# Reading a minibinder interface on a TonB domain

The target is a TonB C-terminal domain-containing protein from Flavobacteriaceae. Its site lies mainly on exposed strands, with a loop and a helix at the edges.

Target sequence: MNKILLLLFVTSVCFSQSDGVKMISDKIKSSEQTRFDSIAKSLNYKGGDQIKVTVLFTINDNGDIMDIMARSVHPEFEKEAIRVVSELPKMVPAEYNGKRISQKYTLPLVFEIETEKEKAKRLRKEKKQEESQKK

The starting design is a helical minibinder of 87 residues: MSIKAKLRELVRAMERLLENDDPDSRREVRRLFTEAWRAAKGRPAFEDAKRPAEDFYIILEVGEGDREKLRKALRALAKAVERAPDE

Co-folded model of the target and the binder:
Amino acid sequence: MNKILLLLFVTSVCFSQSDGVKMISDKIKSSEQTRFDSIAKSLNYKGGDQIKVTVLFTINDNGDIMDIMARSVHPEFEKEAIRVVSELPKMVPAEYNGKRISQKYTLPLVFEIETEKEKAKRLRKEKKQEESQKK
Amino acid sequence: MSIKAKLRELVRAMERLLENDDPDSRREVRRLFTEAWRAAKGRPAFEDAKRPAEDFYIILEVGEGDREKLRKALRALAKAVERAPDE
């Protein structure tokens, strides 16, 4: 399933700018939740806490992502968000009057930190799936 | 133009924006921020200016428009710029 979402992300040619930002946001939330949980735990945040990261970046007229900056309650969340955005695949540039342009984007990310109860439930589900596959 | 001079120009543009917030002043701050930020990138002598400049820019771009937060960031930036070396 993750490969299908990645392919749609990379091959999205006709999305509007707001649709493209939403797709990026959804992909990051789904793929990076565990990493943000780990950072939050190391910083003594609790399960159920919300961590907001505001990311700004540019997609130039060649589709390259550049000029990435971020703000959050703690620099470690900022650093991780910058890394994640920097590793996104090459994007489709914005167009104005049929010409490719450089465009700035704002990407709001909100992570709700996994609770111990939610973690245990997830691990039981994964173990159950593994046992089913062995059969 | 030195990196310090670029940052001073940015500070002056931010001051003008706070006096008269219009599309032209916003475009000028965005242009000058981008130029100064790229020039100062990776230069330890300008790290103290980096955070307040980014604070101002991000507040401006997110559209929150909180003028007191913008002024606070500008004051911090102006202090950091004057302490920076003339490079």

On the target, Leu56 and Met69 offer a nonpolar surface, bordered by the charges of Asp67, Arg71, Glu78 and Lys104. The binder faces them with its second and third helices.

All structures here are predictions, and every binding verdict is computed from their interfaces, not measured. Each trial makes swaps in the best binder so far, called the reference.

## Trial 1: Arg30Tyr and Thr34Leu

Problem: Arg30 and Thr34, on the binder's second helix, only graze the target's Lys104. Where is this variant predicted to stand against the reference?

Solution: Ahead, and both swaps carry forward. Tyr30 still only grazes Lys104, while Leu34 rests against the target's Asp67. The binder's Tyr57 loses a hydrogen bond to Lys104. Leucine's added packing and preference for helices may help, but this pair cannot separate the swaps.

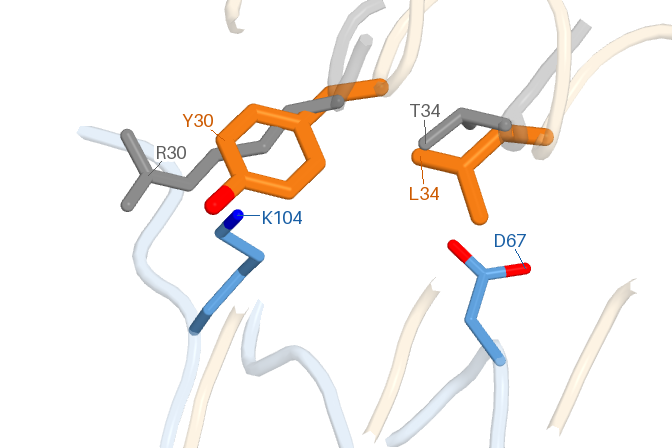
Thr34Leu and Arg30Tyr beside Asp67 and Lys104, with old side chains gray, new ones orange and target residues blue. The close-ups each come from a single predicted structure, whose polar contacts are dashed; the text counts only contacts that most of the models share.

## Trial 2: Arg51Ala and Glu61Tyr

Problem: On the third helix, Arg51 lies against the target's Arg71 despite their like charges, hydrogen-bonds to it through backbone, and forms a salt bridge with Glu78. The binder's Glu61 touches target Leu56 and pairs with Lys104. Is this variant worth synthesizing for tighter binding?

Solution: No, predicted binding is far worse, with no reliable placement on the target. Both swaps remove salt bridges, and alanine is too short to replace arginine's packing, so either could contribute.

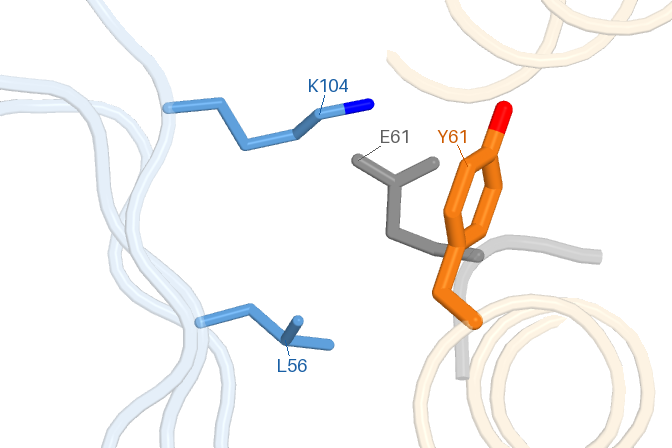
Glu61Tyr with the target's Leu56 and Lys104.

## Trial 3: Leu34Ile and Ile58Met

Problem: Leu34 rests on the target's Asp67, and Ile58, on the third helix, covers target Leu56, Met69 and Arg71. Do these swaps sacrifice binding strength?

Solution: No, predicted strength is about the same, and the reference stays. Met58 extends to the target's Thr54 and Ala70, and binder Tyr57 regains its hydrogen bond, but Ile34 only brushes Asp67. A gain and a loss may cancel, or neither may matter much.

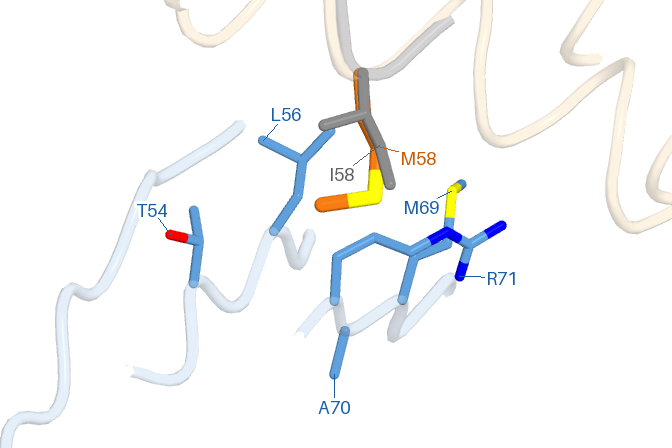
Ile58Met among the target's Thr54, Leu56, Met69, Ala70 and Arg71.

## Trial 4: Leu34Ala and Tyr57Phe

Problem: Leu34 contacts the target's Asp67, while Tyr57, on the third helix, lies over target Leu56 and Met69. Gain, loss or no change?

Solution: A large predicted loss, leaving the binding position uncertain. Alanine removes most of leucine's packing surface, and phenylalanine keeps the ring but drops the hydroxyl. We cannot tell which matters more.

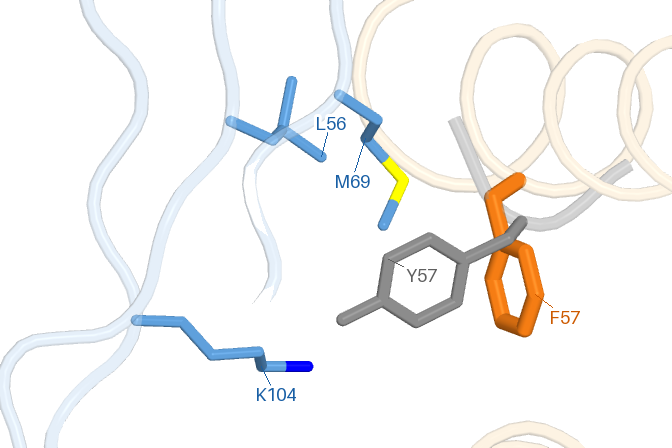
Tyr57Phe, laid onto the earlier design's pose, with target Leu56, Met69 and Lys104.

## Trial 5: Arg51Ile and Val62Leu

Problem: Arg51 engages the target's Arg71 and Glu78, and Val62, farther along the same helix, touches target Thr106. Where does the prediction place this variant?

Solution: Behind the reference. Ile51 makes no lasting target contact, Leu62 touches target Thr54 instead, and binder Tyr57 comes off Leu56. Losing arginine's reach and charge is a plausible cause, though the second swap may share the blame.

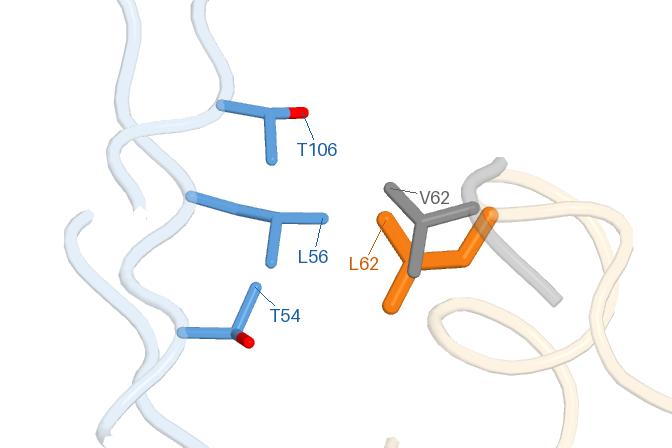
Val62Leu near the target's Thr54, Leu56 and Thr106.

## Trial 6: Phe33Pro and Ile58Leu

Problem: Phe33, on the second helix, leans on the target's Met69, which Ile58 also covers along with Leu56 and Arg71. Would you make this variant for tighter binding?

Solution: No, it is predicted to bind far worse, and no dependable pose emerges. Proline removes an aromatic contact and lacks the backbone NH that a helix needs. That makes it the likelier culprit, although Leu58 is not tested alone.

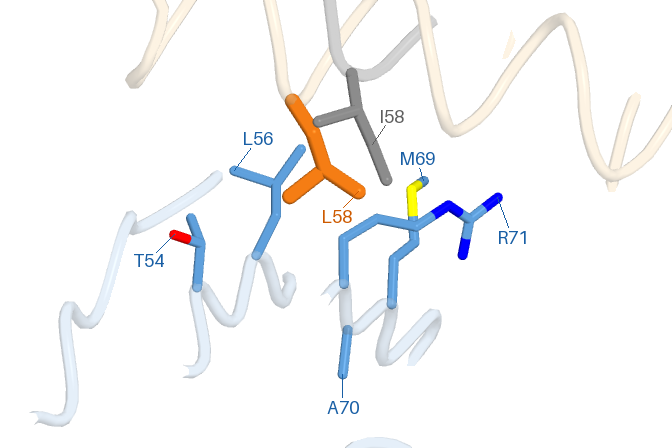
Ile58Leu beside target Thr54, Leu56, Met69, Ala70 and Arg71.

## Trial 7: Arg51Lys and Tyr57Asn

Problem: Arg51 links the target's Arg71 and Glu78, and Tyr57 covers target Leu56 and Met69. Is binding strength given up here?

Solution: Yes, a great deal in the prediction, which cannot settle on a pose. Lysine keeps the charge but lacks arginine's flat, hydrogen-bonding tip. Asparagine puts a small polar group where a ring covered nonpolar surface. Both changes could hurt.

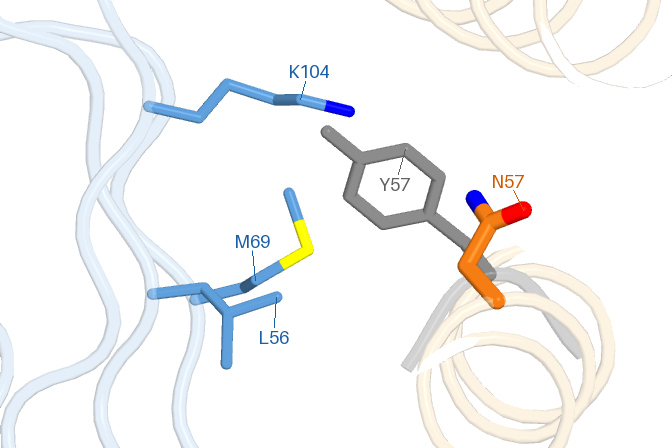
Tyr57Asn, overlaid on the earlier design's pose, with target Leu56, Met69 and Lys104.

## Trial 8: Ile58Phe

Problem: Ile58 sits centrally, against the target's Leu56, Met69 and Arg71. Does this single swap bring a gain, a loss or no change?

Solution: A predicted gain, and Phe58 joins the reference. The ring keeps those contacts and adds target Thr54 and Ala70, while binder Val62 also meets Thr54. Met58 reaches the same residues, so reach may be only part of the explanation: a broad, rigid ring probably fits the strand surface well.

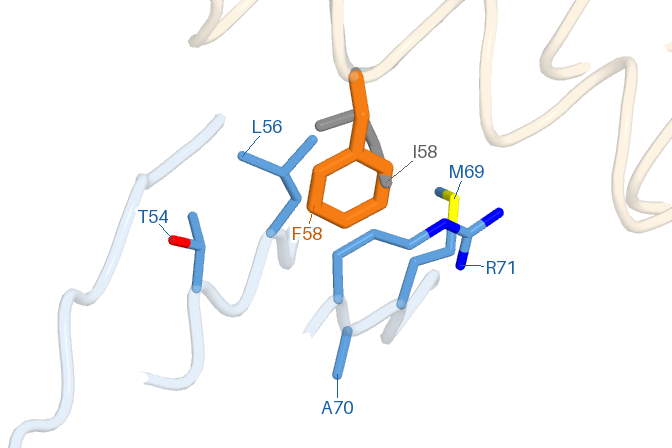
Ile58Phe with the target's Thr54, Leu56, Met69, Ala70 and Arg71.

## Trial 9: Phe58Ile and Glu61Tyr

Problem: Phe58 spans the target's Thr54, Leu56, Met69, Ala70 and Arg71, and Glu61 pairs with target Lys104. How does this variant compare with the reference?

Solution: It is predicted to fall behind. Ile58 gives up Thr54 and Ala70, and binder Glu54 stops touching Met69. Tyr61 lies against Leu56 and Lys104 but apparently cannot make up for the lost ring.

This variant still has a pose and differs from trial 2's only by keeping Arg51, which implicates Arg51Ala in that earlier loss.

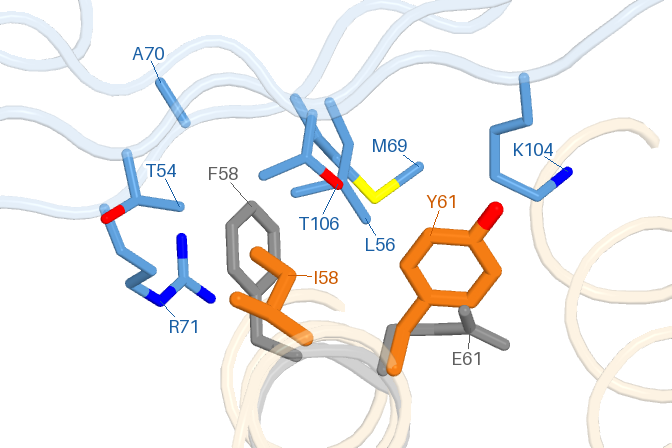
Phe58Ile and Glu61Tyr with target Thr54, Leu56, Met69, Ala70, Arg71, Lys104 and Thr106.

## Trial 10: Tyr57Trp and Phe58Val

Problem: The neighboring Tyr57 and Phe58 share the target's Leu56 and Met69, with Phe58 also reaching Thr54, Ala70 and Arg71. Is this pair worth synthesizing?

Solution: No, computed binding is much weaker, and the binder cannot be placed with confidence. Valine probably leaves the central surface underfilled, while tryptophan may crowd the space next door.

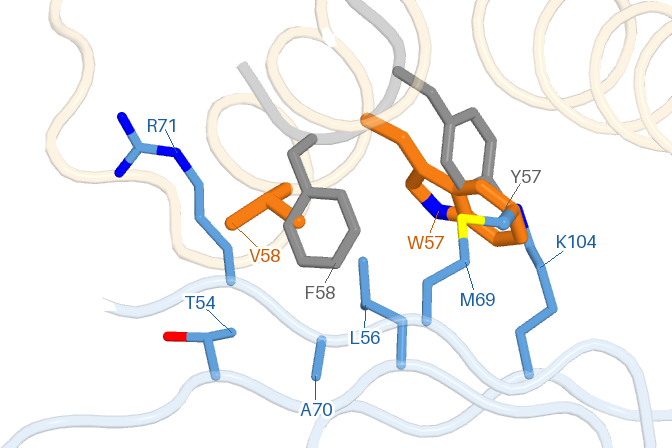
Phe58Val and Tyr57Trp with target Thr54, Leu56, Met69, Ala70, Arg71 and Lys104.

## Trial 11: Leu34Thr

Problem: In the current reference, Leu34 only skims the target's Asp67 and Met69. Does returning to threonine cost binding strength?

Solution: Yes, the predicted cost is large. Thr34 still brushes Asp67, so the contacts hardly explain it. Polar and branched close to the backbone, threonine may support this helix less well. The result suggests that leucine contributes to the gain in trial 1.

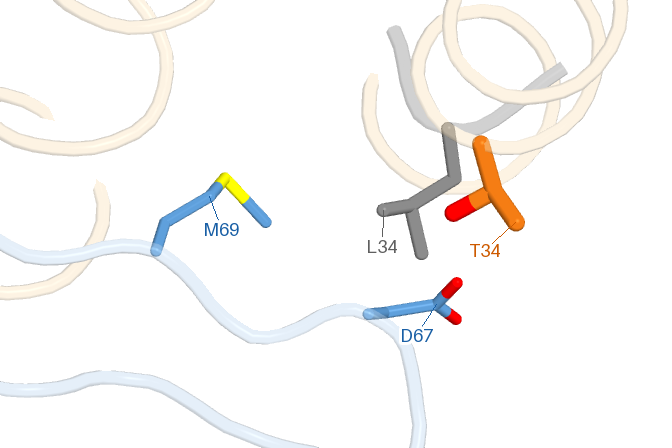
Leu34Thr beside the target's Asp67 and Met69.

## Trial 12: Leu10Ala and Glu61Ile

Problem: Leu10, on the first helix, has no lasting target contact, and Glu61 forms a salt bridge with the target's Lys104. Gain, loss or no change?

Solution: A predicted gain, and both swaps are kept. Ala10 stays off the target, while Ile61 trades the salt bridge for contact with target Leu56. Covering nonpolar surface may be worth more than an exposed charge pair, though an indirect effect of Ala10 remains possible.

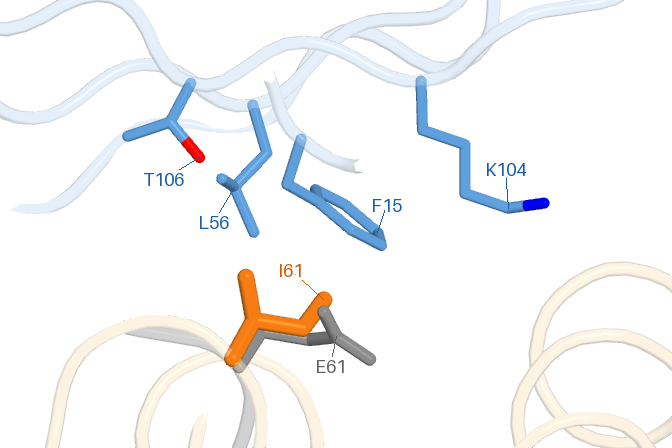
Glu61Ile with the target's Phe15, Leu56, Lys104 and Thr106.

## Trial 13: Tyr57Leu and Phe58Trp

Problem: Tyr57 lies on the target's Leu56 and Met69, and Phe58 covers these plus Thr54, Ala70 and Arg71. Where does this variant land?

Solution: Far behind the reference in predicted binding, without a trustworthy pose. Both new side chains are hydrophobic, so shape may be the trouble: leucine lacks tyrosine's flat face and hydroxyl, and tryptophan may be too bulky.

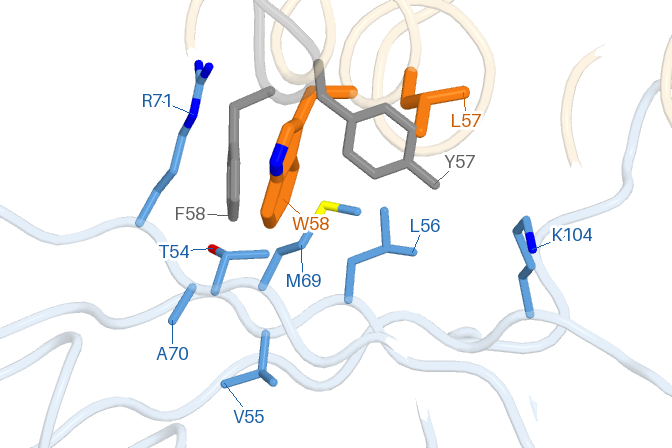
Phe58Trp and Tyr57Leu with target Thr54, Val55, Leu56, Met69, Ala70, Arg71 and Lys104.

## Trial 14: Glu54Asn and Phe58Tyr

Problem: The binder's Glu54 touches target Met69 and pairs with Arg71. One helical turn away, Phe58 fills the center of the site. Should we synthesize this variant for tighter binding?

Solution: No, it is expected to bind far worse, and its placement is unresolved. Asparagine cannot form the salt bridge, and tyrosine may bury a hydroxyl without a partner. Either could account for the result.

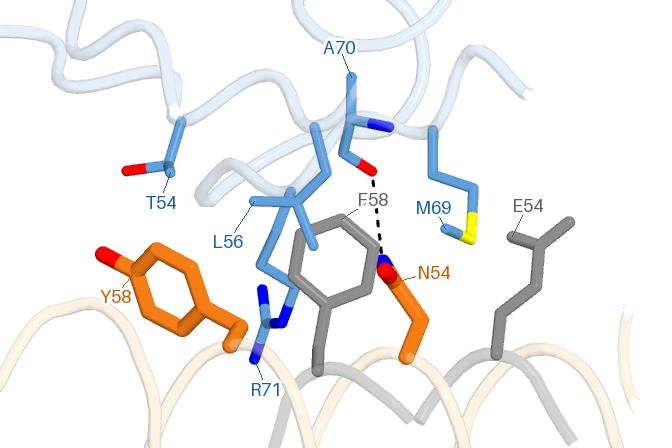
Phe58Tyr and Glu54Asn with target Thr54, Leu56, Met69, Ala70 and Arg71.

## Trial 15: Leu34Lys

Problem: Leu34 rests against the target's negatively charged Asp67. Does lysine here sacrifice binding strength?

Solution: Yes, predicted strength drops sharply. Yet Lys34 keeps the packing, forms a salt bridge with Asp67 and hydrogen-bonds to target Thr58. These contacts do not explain the loss. Perhaps stripping water from the charge costs more than the new bonds repay. Together with threonine's result, this suggests that the position prefers a nonpolar side chain.

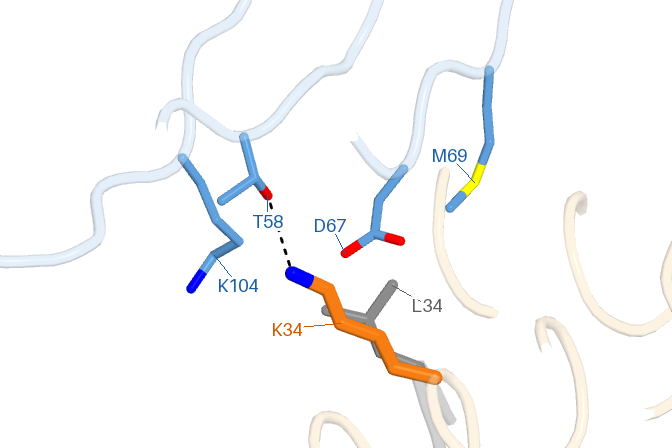
Leu34Lys with the target's Thr58, Asp67, Met69 and Lys104.

## Trial 16: Trp37Phe and Lys50Arg

Problem: Trp37, on the second helix, covers the target's Asp67 and Met69, while Lys50, on the third, makes no lasting target contact. Gain, loss or no change?

Solution: Essentially no predicted change, so the reference stays. Phe37 keeps the same partners, suggesting that a smaller ring suffices. Arg50 approaches the like-charged target Arg71, while binder Leu34 and Arg38 pick up target Lys104 and Met66, respectively. Small effects may offset each other.

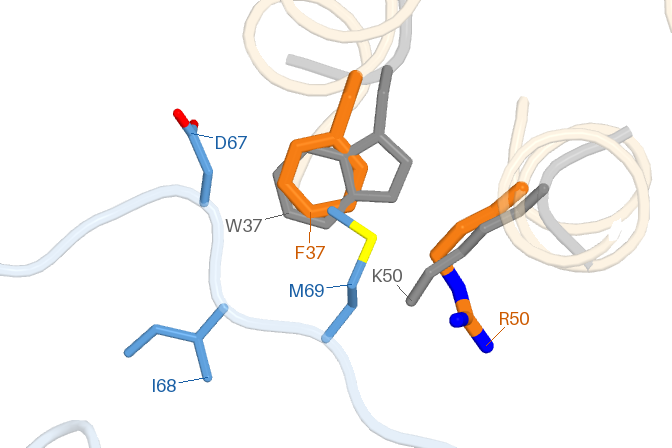
Trp37Phe and Lys50Arg with the target's Asp67, Ile68 and Met69.

## What this target wants

The best design comes from trial 12 and carries Leu10Ala, Arg30Tyr, Thr34Leu, Ile58Phe and Glu61Ile. It is predicted to bind far better than the start, with a confidently modelled interface.

Final sequence: MSIKAKLREAVRAMERLLENDDPDSRREVYRLFLEAWRAAKGRPAFEDAKRPAEDFYFILIVGEGDREKLRKALRALAKAVERAPDE

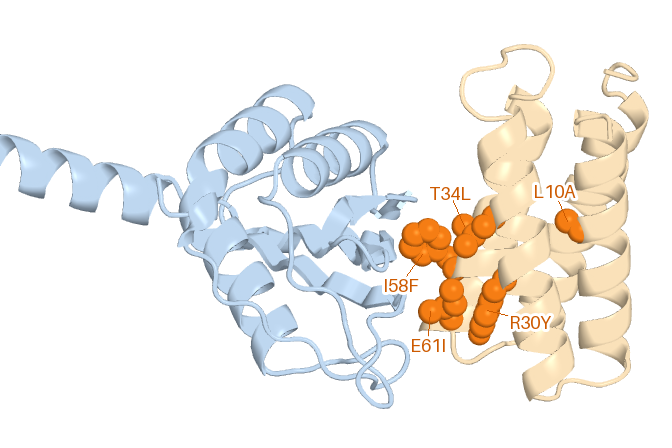
The final complex, with the target pale blue, the binder pale orange and the side chains that differ from the start as orange spheres.

The predictions favor a well-fitted nonpolar center. The binder's Phe58 spreads across target Thr54, Leu56, Met69, Ala70 and Arg71, flanked by Tyr57, Ile61 and Val62. From the second helix, Phe33 and an aromatic ring at 37 cover target Met69, and Leu34 lies beside Asp67.

Around that center, the favored designs keep their charge pairs: binder Arg38 with target Asp67, binder Glu54 and Asp55 with target Arg71, and binder Arg51 with target Glu78. The salt bridge to target Lys104 appears dispensable.

The predictions argue against threonine or lysine at binder position 34, and against shortening Arg51 or returning Phe58 to isoleucine. Replacing Tyr57, putting valine, tyrosine or tryptophan at 58, and placing proline in the second helix also look risky, although that evidence comes only from paired swaps.